Interviewer: The target is a DUF2314 domain-containing protein from Betaproteobacteria, with this sequence: MKLSAVLALLLLTATANAQIGDRVVMAKDESPVMAAAIAKAQGSLDTFLATYAKPPAGADMFRLKVKITDENGSEHMWVMPFKQTKTGFTGTISNDPQIVESVENGEEITFKRADISDWGYVQNGKQKGSYTVCALFTTMPANVVKQYREQHGFEC

The starting minibinder is: MLDLRGITFREAVRLIRDYFSSLSEEEREELLEALREAGFEVSPPFVAPDGETVVAIRDGRKPGKGWIEVFIDVEADSKDSVFLRV

Structure prediction before any mutation:
């Protein structure tokens, strides 16, 4: 077997399973695992907001996950930075939308507490919160989950 | 012959989400090949660990973009689907 043929075969297998960068997964909110994760995030939101108001040493990347719905479906978007207002929240979309067309990366949006599906921050390289990410990991290949844990500090 | 050069990544994802399940095997192959010719990286259909059949797609034209998995064992109404992210 010539070396070029072996390299071509390795590249084909790598492209079939390799995962680098951000990952978006189509899912239904109705799965019990995802529904429990969203409920846990919503039930702990005030604790997160208090932490954000007085951040501990080594904490950064404070963000909210917000459900955006338009005629193309629903998509959960990370929002960072953000602030609480008298009537809700404002913040900046910090990812590229994959399906919704009503918002764009970098756009400042206004949203309600009820639209928030998760929260997160990083402390000393370890992810805090992000319960919906941990729920998604249960549906993903083990090698991809391992890469996320190693590269982004997820412990679930 | 299907020509998808110039479509956006969002348009490519919607084509898979909305039409792939209704296509014949031959039409599915044509769609995947047209997407590859347009610069997207796409997998053949495969079964994810949760038992769902998916096609993975990435925009090969843009550095740093990751893969997404698009469910193809599909609902009739695309408004019910929800895209979640890591």
């Amino acid at each position: 077997m010539k070396l070029s043929a072996v390299l071509a075969l390795l590249l084909l297998t790598a492209t079939a399973n390799a995962q680098i960068g951000d990952r978006v997964v189509m899912a239904k909110d109705e799965s019990p695992v995802m529904a429990a994760a969203i409920a846990k995030a919503q039930g702990s939101l005030d604790t997160f907001l208090a932490t954000y108001a007085k951040p501990p040493a080594g904490a950064d990347m404070f963000r909210l996950k917000v459900k955006i719905t338009d005629e193309n479906g629903s998509e959960h978007m990370w929002v960072m930075p953000f602030k609480q207002t008298k009537t809700g929240f404002t913040g900046t979309i910090s990812n590229d939308p994959q399906i919704v067309e009503s918002v764009e990366n970098g756009e400042e949006i206004t949203f309600k507490r009820a639209d928030i599906s998760d929260w997160g921050y990083v402390q000393n390289g370890k992810q805090k919160g992000s319960y919906t990410v941990c729920a998604l990991f249960t549906t993903m290949p083990a090698n991809v989950v391992k890469q996320y844990r190693e590269q982004h500090g997820f412990e679930c | 012959m299907l020509d998808l050069r110039g479509i956006t990544f969002r348009e490519a994802v919607r084509l898979i989400r909305d039409y792939f399940s209704s296509l014949s095997e031959e039409e599915r192959e044509e769609l995947l090949e047209a997407l590859r010719e347009a610069g997207f990286e796409v997998s053949p259909p495969f079964v994810a660990p949760d038992g769902e059949t998916v096609v993975a797609i990435r925009d090969g034209r843009k550095p740093g973009k990751g893969w997404i998995e698009v469910f193809i064992d599909v609902e009739a109404d695309s408004k019910d689907s929800v895209f979640l992210r890591v």

Designer: The structures and binding outcomes here are computed predictions, not assay results.

Interviewer: How does the binder fare with proline 49 to phenylalanine, glutamate 69 to leucine and arginine 85 to tryptophan?

Designer: It is a poorer predicted binder than the start. Originally, Pro49 rests against the target's Thr139 to Pro141, while Glu69 and Arg85 form salt bridges with target Arg23 and Glu75, respectively. Uncharged replacements cannot keep those bridges, but the variant has no reliable placement, so the cause is uncertain.

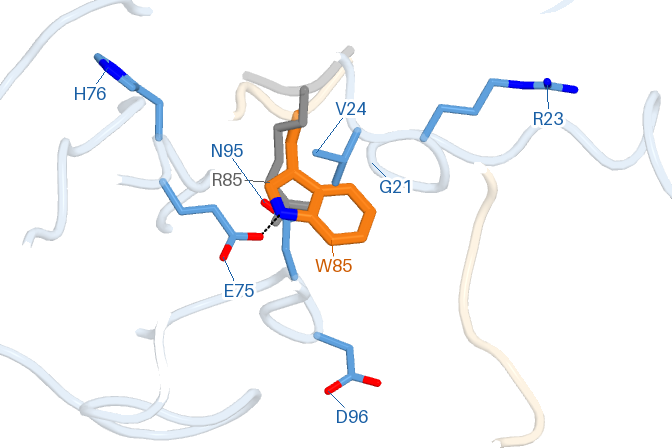
Binder arginine 85 to tryptophan, with the old side chain gray, the new one orange, and target residues including Val24, Glu75 and Asp96 blue. Here and below, any dashes link polar atoms that lie close in one sampled model; the text follows the consensus of the predictions, so the two can differ.

Interviewer: Again from the start, what about glutamate 69 to aspartate and leucine 84 to tyrosine?

Designer: This is a far better predicted binder and becomes the best design so far. The binder shifts, and position 69 trades its salt bridge for backbone hydrogen bonds with the target's Asp22 and Val24. Tyr84 keeps leucine's contacts with target Met34, His76 and Leu136, reaches Ala27, and hydrogen-bonds to Asp29 and His76. A ring with a hydroxyl plausibly suits this partly polar site, though either edit could drive the gain.

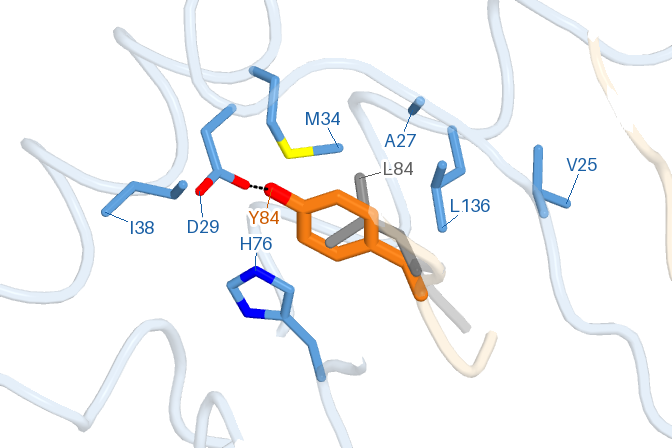
Binder leucine 84 to tyrosine, among target Asp29, Met34, His76 and Leu136.

Interviewer: What follows from phenylalanine 71 to glutamate and valine 82 to serine?

Designer: The pair is far inferior by the score. Phe71 lies against the target's Arg23 and Val25, its backbone bonded to target Val24 and Met26. Glutamate gives up that strand pairing and bridges to target Lys28. Ser82 gains hydrogen bonds to the target's Asp29 and His76, so I suspect the loss at position 71.

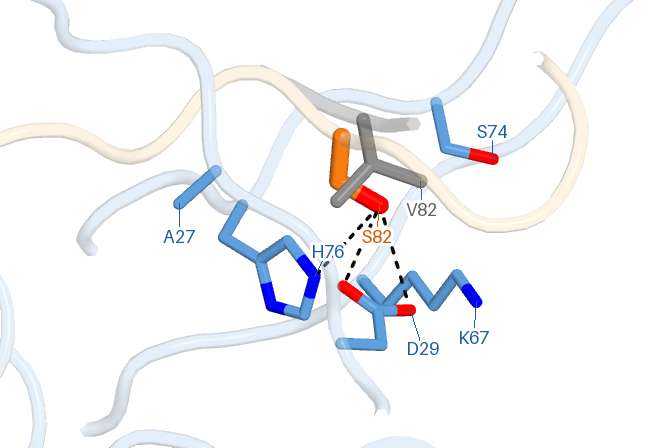
Binder valine 82 to serine, near target Asp29, Ser74 and His76.

Interviewer: And phenylalanine 46 to histidine with phenylalanine 83 to leucine?

Designer: Those are computed to be strongly unfavorable. Position 46 leaves target Leu12 and only grazes Pro141. Leu83 retains the ring's neighbors, the target's Val24, Met26, Glu75 and Ile99, and adds Gln98, so the contacts hardly explain the drop. Perhaps a flat ring fills that space better.

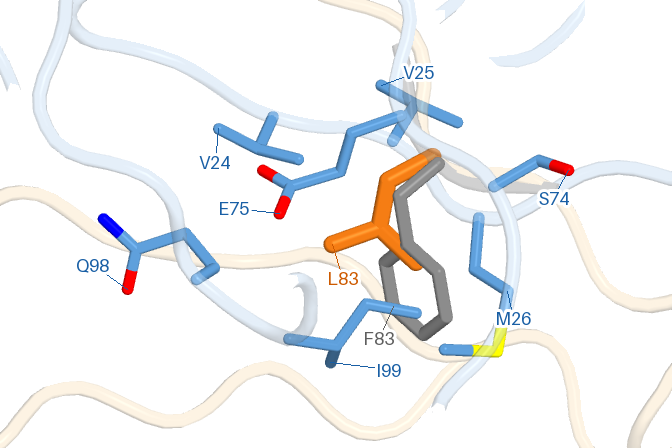
Binder phenylalanine 83 to leucine, among target Val24, Met26, Glu75 and Ile99.

Interviewer: Suppose valine 82 to serine comes with valine 54 to arginine and glycine 66 to proline?

Designer: That is computed to be favorable, and all three edits carry forward. Ser82 again offers the target's Asp29 and His76 a hydroxyl that valine lacks. From previously unengaged positions, Arg54 bonds to the backbone of target Met26, and Pro66 meets target Asp22 and Gln98. The credit cannot be divided, but serine is evidently compatible with a gain.

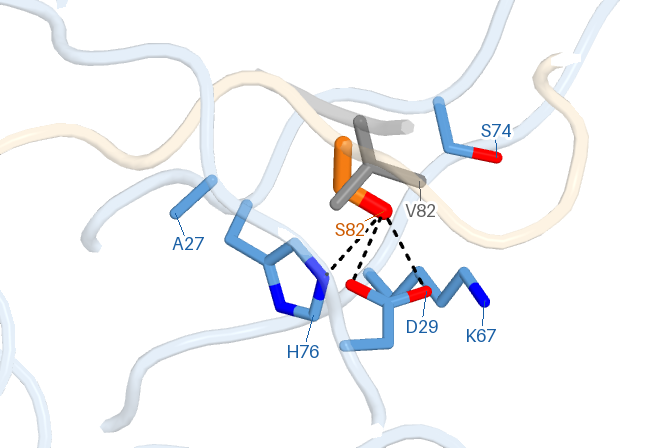
Binder valine 82 to serine, beside target Ala27, Asp29 and His76.

Interviewer: The next step combines arginine 14 to methionine, proline 49 to aspartate and phenylalanine 83 to tyrosine. What happens?

Designer: It is about level by the score, so nothing is kept. Met14 loses arginine's hydrogen bond to target Asn72. Asp49 exchanges contact with target Thr139 and Met140 for a backbone bond to Thr138, and Tyr83 keeps phenylalanine's partners. Gains and losses may cancel.

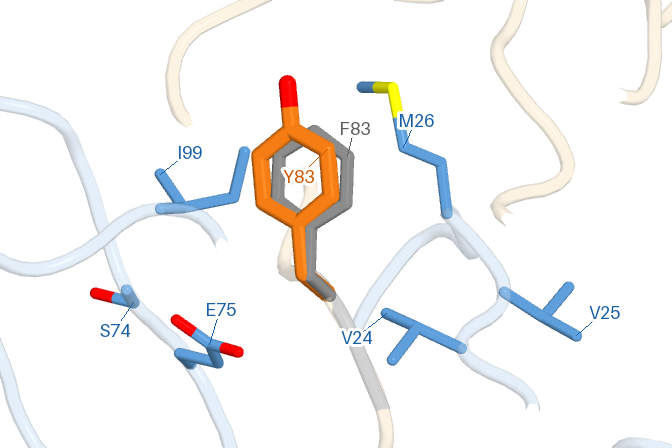
Binder phenylalanine 83 to tyrosine, with target Val24, Met26, Glu75 and Ile99.

Interviewer: What about serine 81 to glycine, serine 82 to methionine and arginine 85 to tyrosine?

Designer: They make a poorer predicted binder. Gly81 only skims target Met26, where serine rested. Met82 still touches the target's Asp29 and His76 but loses the hydrogen bonds, and Tyr85 forfeits arginine's salt bridges to target Asp22 and Glu75. Either polar loss could matter, as could glycine loosening the strand.

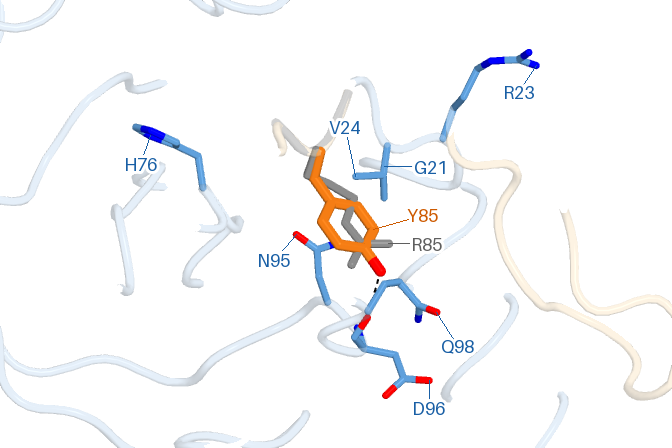
Binder arginine 85 to tyrosine, near target Val24, His76, Asn95 and Asp96.

Interviewer: How do tryptophan 67 to arginine and valine 86 to isoleucine compare?

Designer: The result is superior by the score and is now the best design so far. Ile86 keeps valine's contacts with the target's Arg23, Met140 and Tyr148, and also reaches Val133 and Leu136. Arg67 merely brushes target Asp22, whereas tryptophan lay against Arg23 and paired with Val24's backbone. Fuller hydrophobic packing at the binder's tip seems the likelier benefit, although neither edit is isolated.

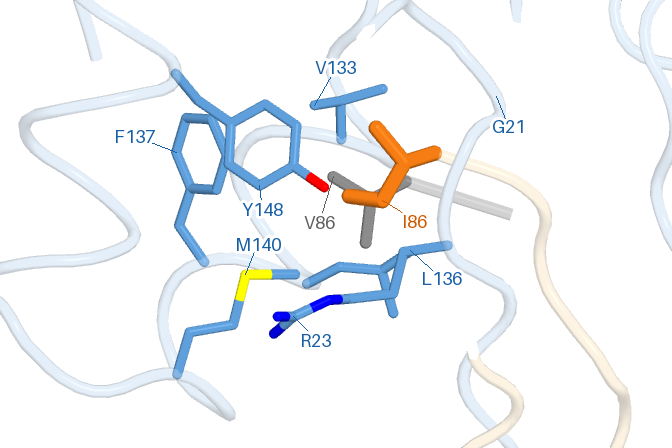
Binder valine 86 to isoleucine, among target Val133, Leu136, Met140 and Tyr148.

Interviewer: From there, what of aspartate 50 to valine, isoleucine 68 to valine and aspartate 73 to isoleucine?

Designer: That is a much poorer predicted binder. Beforehand, Asp50 bonds through its backbone to target Thr138, Ile68 lies along target Asp22 to Val24 and Gln98, and Asp73 touches target Met26. Afterward the binder shifts, and none of the three holds a lasting contact. The damage appears spread across the interface.

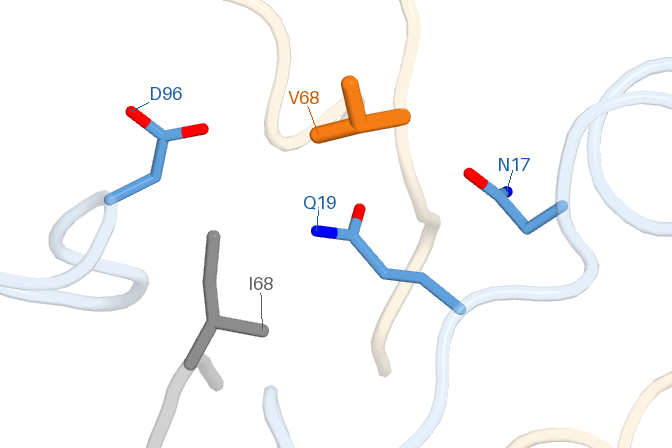
Binder isoleucine 68 to valine, with the old binder laid onto the new pose, and target Asn17, Gln19 and Asp96.

Interviewer: And valine 13 to isoleucine, phenylalanine 46 to tryptophan and alanine 56 to arginine?

Designer: They are computed to be roughly neutral and are left behind. Ile13 adds target Gln98 to valine's contact with Ile99. Positions 46 and 56 have no stable partners beforehand, and only Trp46 gains even a glancing one, target Thr139. Extra bulk probably offers little where it scarcely reaches the target.

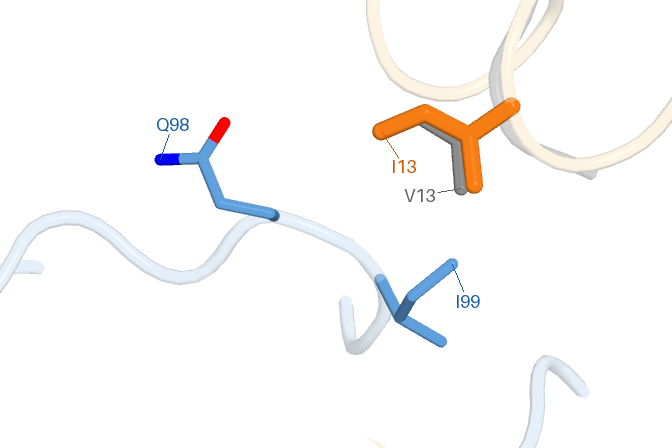
Binder valine 13 to isoleucine, beside target Gln98 and Ile99.

Interviewer: What comes of aspartate 50 to glutamate, aspartate 69 to glutamate and phenylalanine 71 to glutamate?

Designer: This variant is inferior by the score. Glu69 and Glu71 both gain salt bridges to target Arg23, and this time the strand pairing survives. However, Glu50 loses the backbone bond to target Thr138, and the ring that covered target Arg23 and Val25 is gone. Both variants with Glu71 fall behind, suggesting that a charge pair is a poor substitute for that ring.

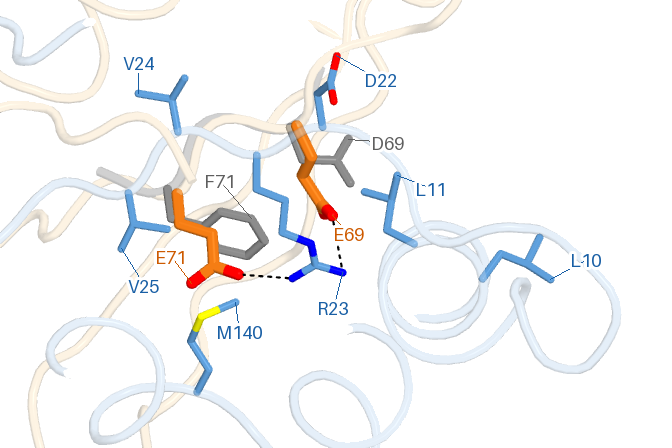
Binder phenylalanine 71 to glutamate and aspartate 69 to glutamate, along target Asp22, Arg23, Val24 and Val25.

Interviewer: Take arginine 10 to serine, arginine 14 to asparagine and serine 82 to isoleucine. Where does that land?

Designer: It is computed to be highly unfavorable. Both helix arginines lie against target Ile99 and bridge to Glu101, and Arg10 also bridges to target Glu104. Their short replacements lose that packing and charge pairing. Ile82 touches target Asp29 but cannot make serine's side-chain hydrogen bond. Either acidic site could account for the decline.

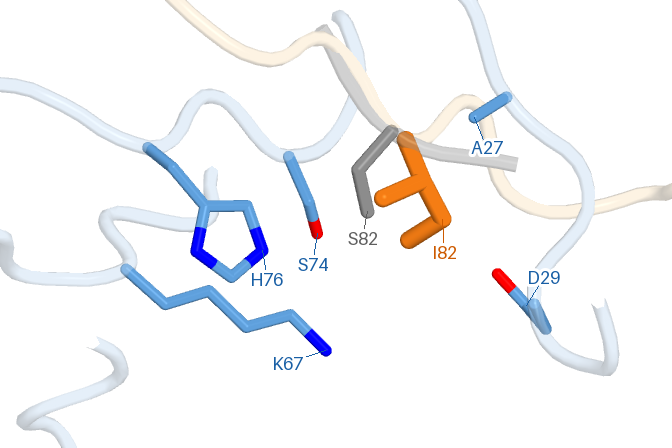
Binder serine 82 to isoleucine, near target Ala27, Asp29 and Ser74.

Interviewer: What about proline 44 to isoleucine with arginine 85 to valine?

Designer: It is an equally good predicted binder, more or less, and the best design so far stays. Position 44 has no lasting contact either way. Val85 preserves arginine's packing against the target's Val24, Trp78 and Asn95, plus its backbone bonds to Lys65 and His76. Arg85 has no salt bridge in the current model, so its charge may be dispensable.

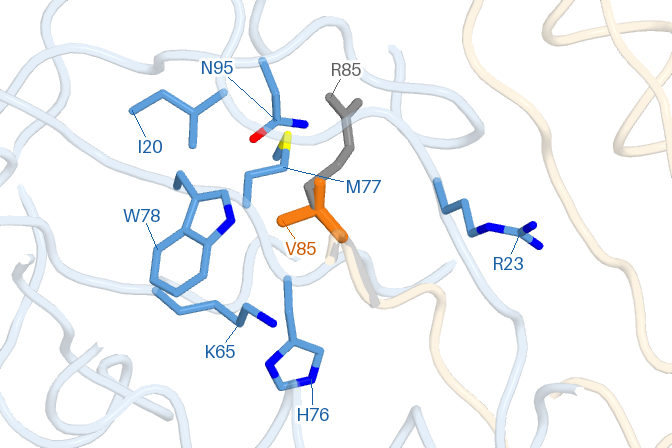
Binder arginine 85 to valine, with target Lys65, His76, Trp78 and Asn95.

Interviewer: How does a step with valine 42 to serine, aspartate 80 to leucine and phenylalanine 83 to isoleucine turn out?

Designer: By the score, it is far inferior. The binder moves, Leu80 loses aspartate's backbone bond to target Asp29, and Ile83 no longer reaches target Met26. Position 42 remains unengaged. As with leucine, removing the ring at 83 accompanies a large drop, though the other edits may contribute.

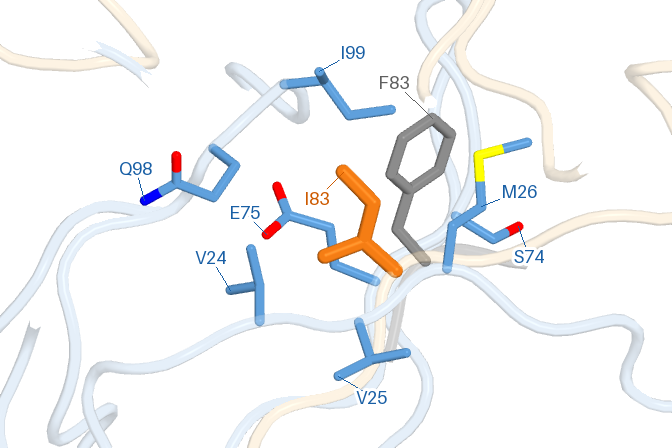
Binder phenylalanine 83 to isoleucine, among target Val24, Met26, Gln98 and Ile99.

Interviewer: And arginine 14 to lysine, aspartate 50 to glutamine and serine 81 to arginine?

Designer: A much poorer predicted binder results. The original residues touch separate target patches: Arg14 at Ile99 and Glu101, Asp50 at Thr138 and Thr139, and Ser81 at Met26. Arginine might crowd the space serine occupies, but the modelled complex is too uncertain to show new contacts.

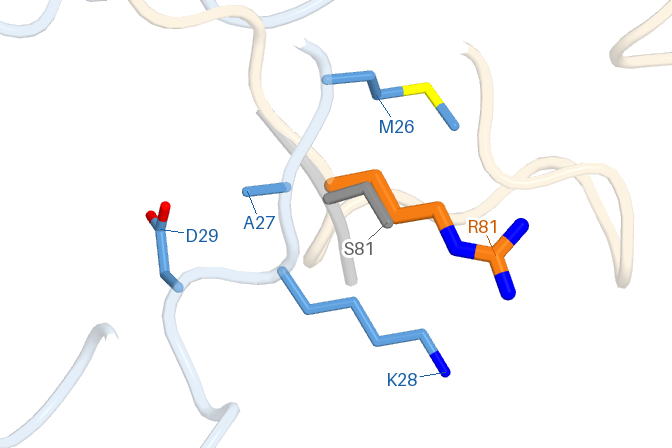
Binder serine 81 to arginine, beside target Met26, Ala27, Lys28 and Asp29.

Interviewer: What if phenylalanine 83 to tyrosine is paired with isoleucine 86 to proline?

Designer: The combination is computed to be unfavorable. Tyr83 keeps the same partners, while Pro86 loses contact with the target's Arg23, Val133 and Met140. Proline has no backbone hydrogen to donate, which fits the missing bond to Arg23 and makes it the likelier cause.

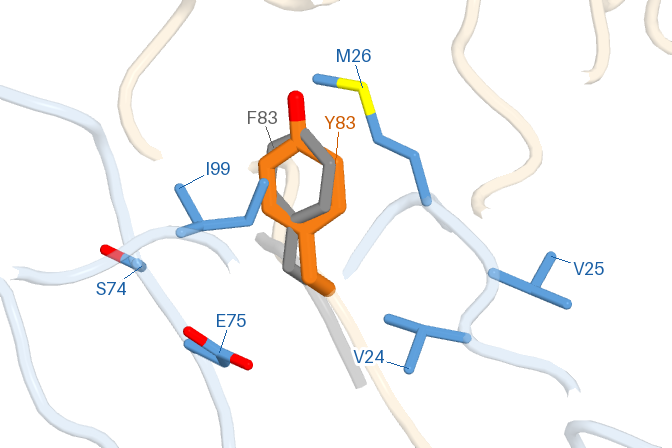
Binder phenylalanine 83 to tyrosine, near target Met26, Ser74, Glu75 and Ile99.

Interviewer: How about arginine 10 to tyrosine and isoleucine 68 to methionine?

Designer: They are roughly even by the score and are not adopted. Tyr10 loses the salt bridges but still lies against the target's Gln98, Ile99 and Glu101, and bonds to Pro97's backbone. Met68 keeps isoleucine's contacts except target Val24. This suggests that reach and packing can stand in for charge at position 10.

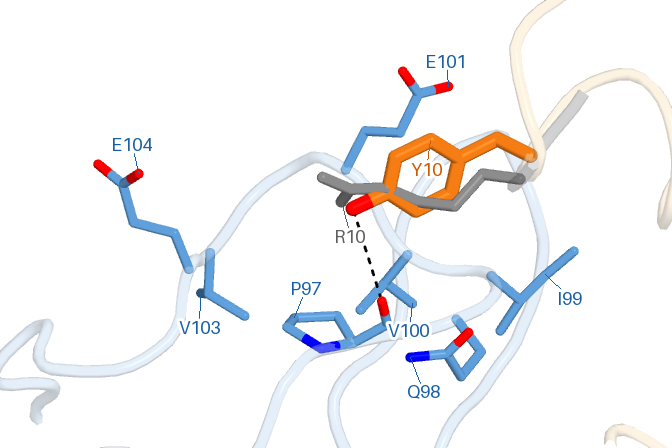
Binder arginine 10 to tyrosine, along target Pro97, Gln98, Ile99 and Glu101.

Interviewer: What does valine 70 to glutamine do alongside phenylalanine 83 to tyrosine?

Designer: Together they give a poorer predicted binder. Position 70 switches from target Gln98 to Met26, while Tyr83 again matches phenylalanine's contacts. Elsewhere, binder Arg10 loses its salt bridges. Tyrosine appears in an earlier neutral step, so I lean toward glutamine suiting this strand less well, but the contacts do not settle it.

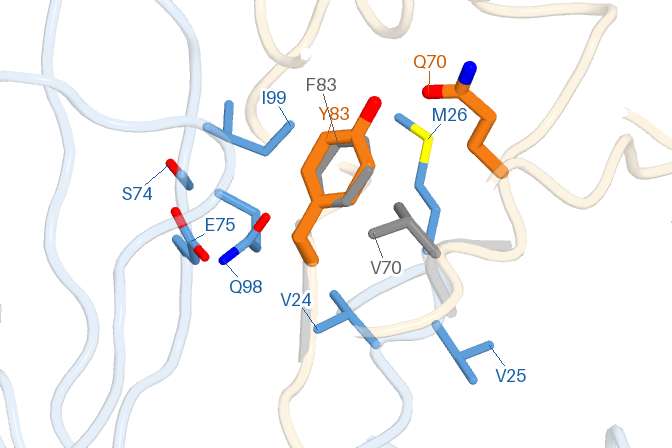
Binder phenylalanine 83 to tyrosine and valine 70 to glutamine, with target Val24, Met26, Gln98 and Ile99.

Interviewer: Which design is best overall?

Designer: The one carrying Arg54, Pro66, Arg67, Asp69, Ser82, Tyr84 and Ile86. It is a far better predicted binder than the start, with a confidently modelled interface. Its sequence is: MLDLRGITFREAVRLIRDYFSSLSEEEREELLEALREAGFEVSPPFVAPDGETRVAIRDGRKPGKPRIDVFIDVEADSKDSSFYRI

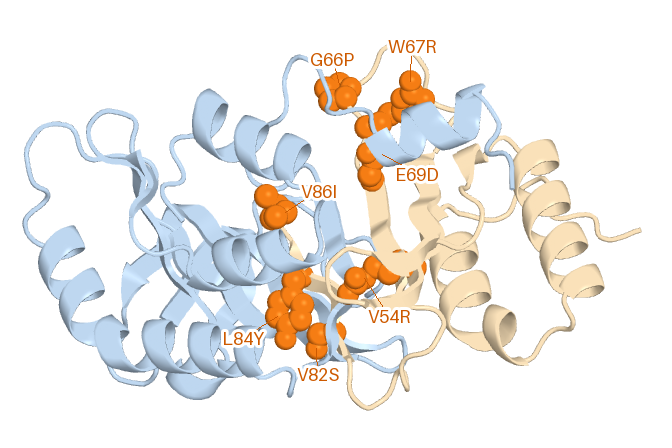
The whole final complex, with the target pale blue, the binder pale orange, and side chains that differ from the start as orange spheres.

Interviewer: So what does this target want from a binder?

Designer: The predictions favor two binder strands, around positions 69 to 71 and 82 to 86, pairing with the target's backbone along Asp22 to Ala27 and at Ser74 and His76. Since the edits come in groups, side-chain preferences are inferences. They point to aromatic rings at 71 and 83, serine at 82 and tyrosine at 84 offering hydroxyls to target Asp29, and isoleucine at 86 filling the hydrophobic site around target Val133, Leu136 and Met140. Long side chains at binder positions 10 and 14 appear to suit the target's loop around Ile99, though positive charge seems optional there and at 85.

The predictions weigh against glutamate at 71, leucine or isoleucine at 83, larger hydrophobic residues at 82, bulky rings at 85, proline at 86 and replacing Asp50. They favor preserving backbone pairing and close packing over trading them for extra salt bridges.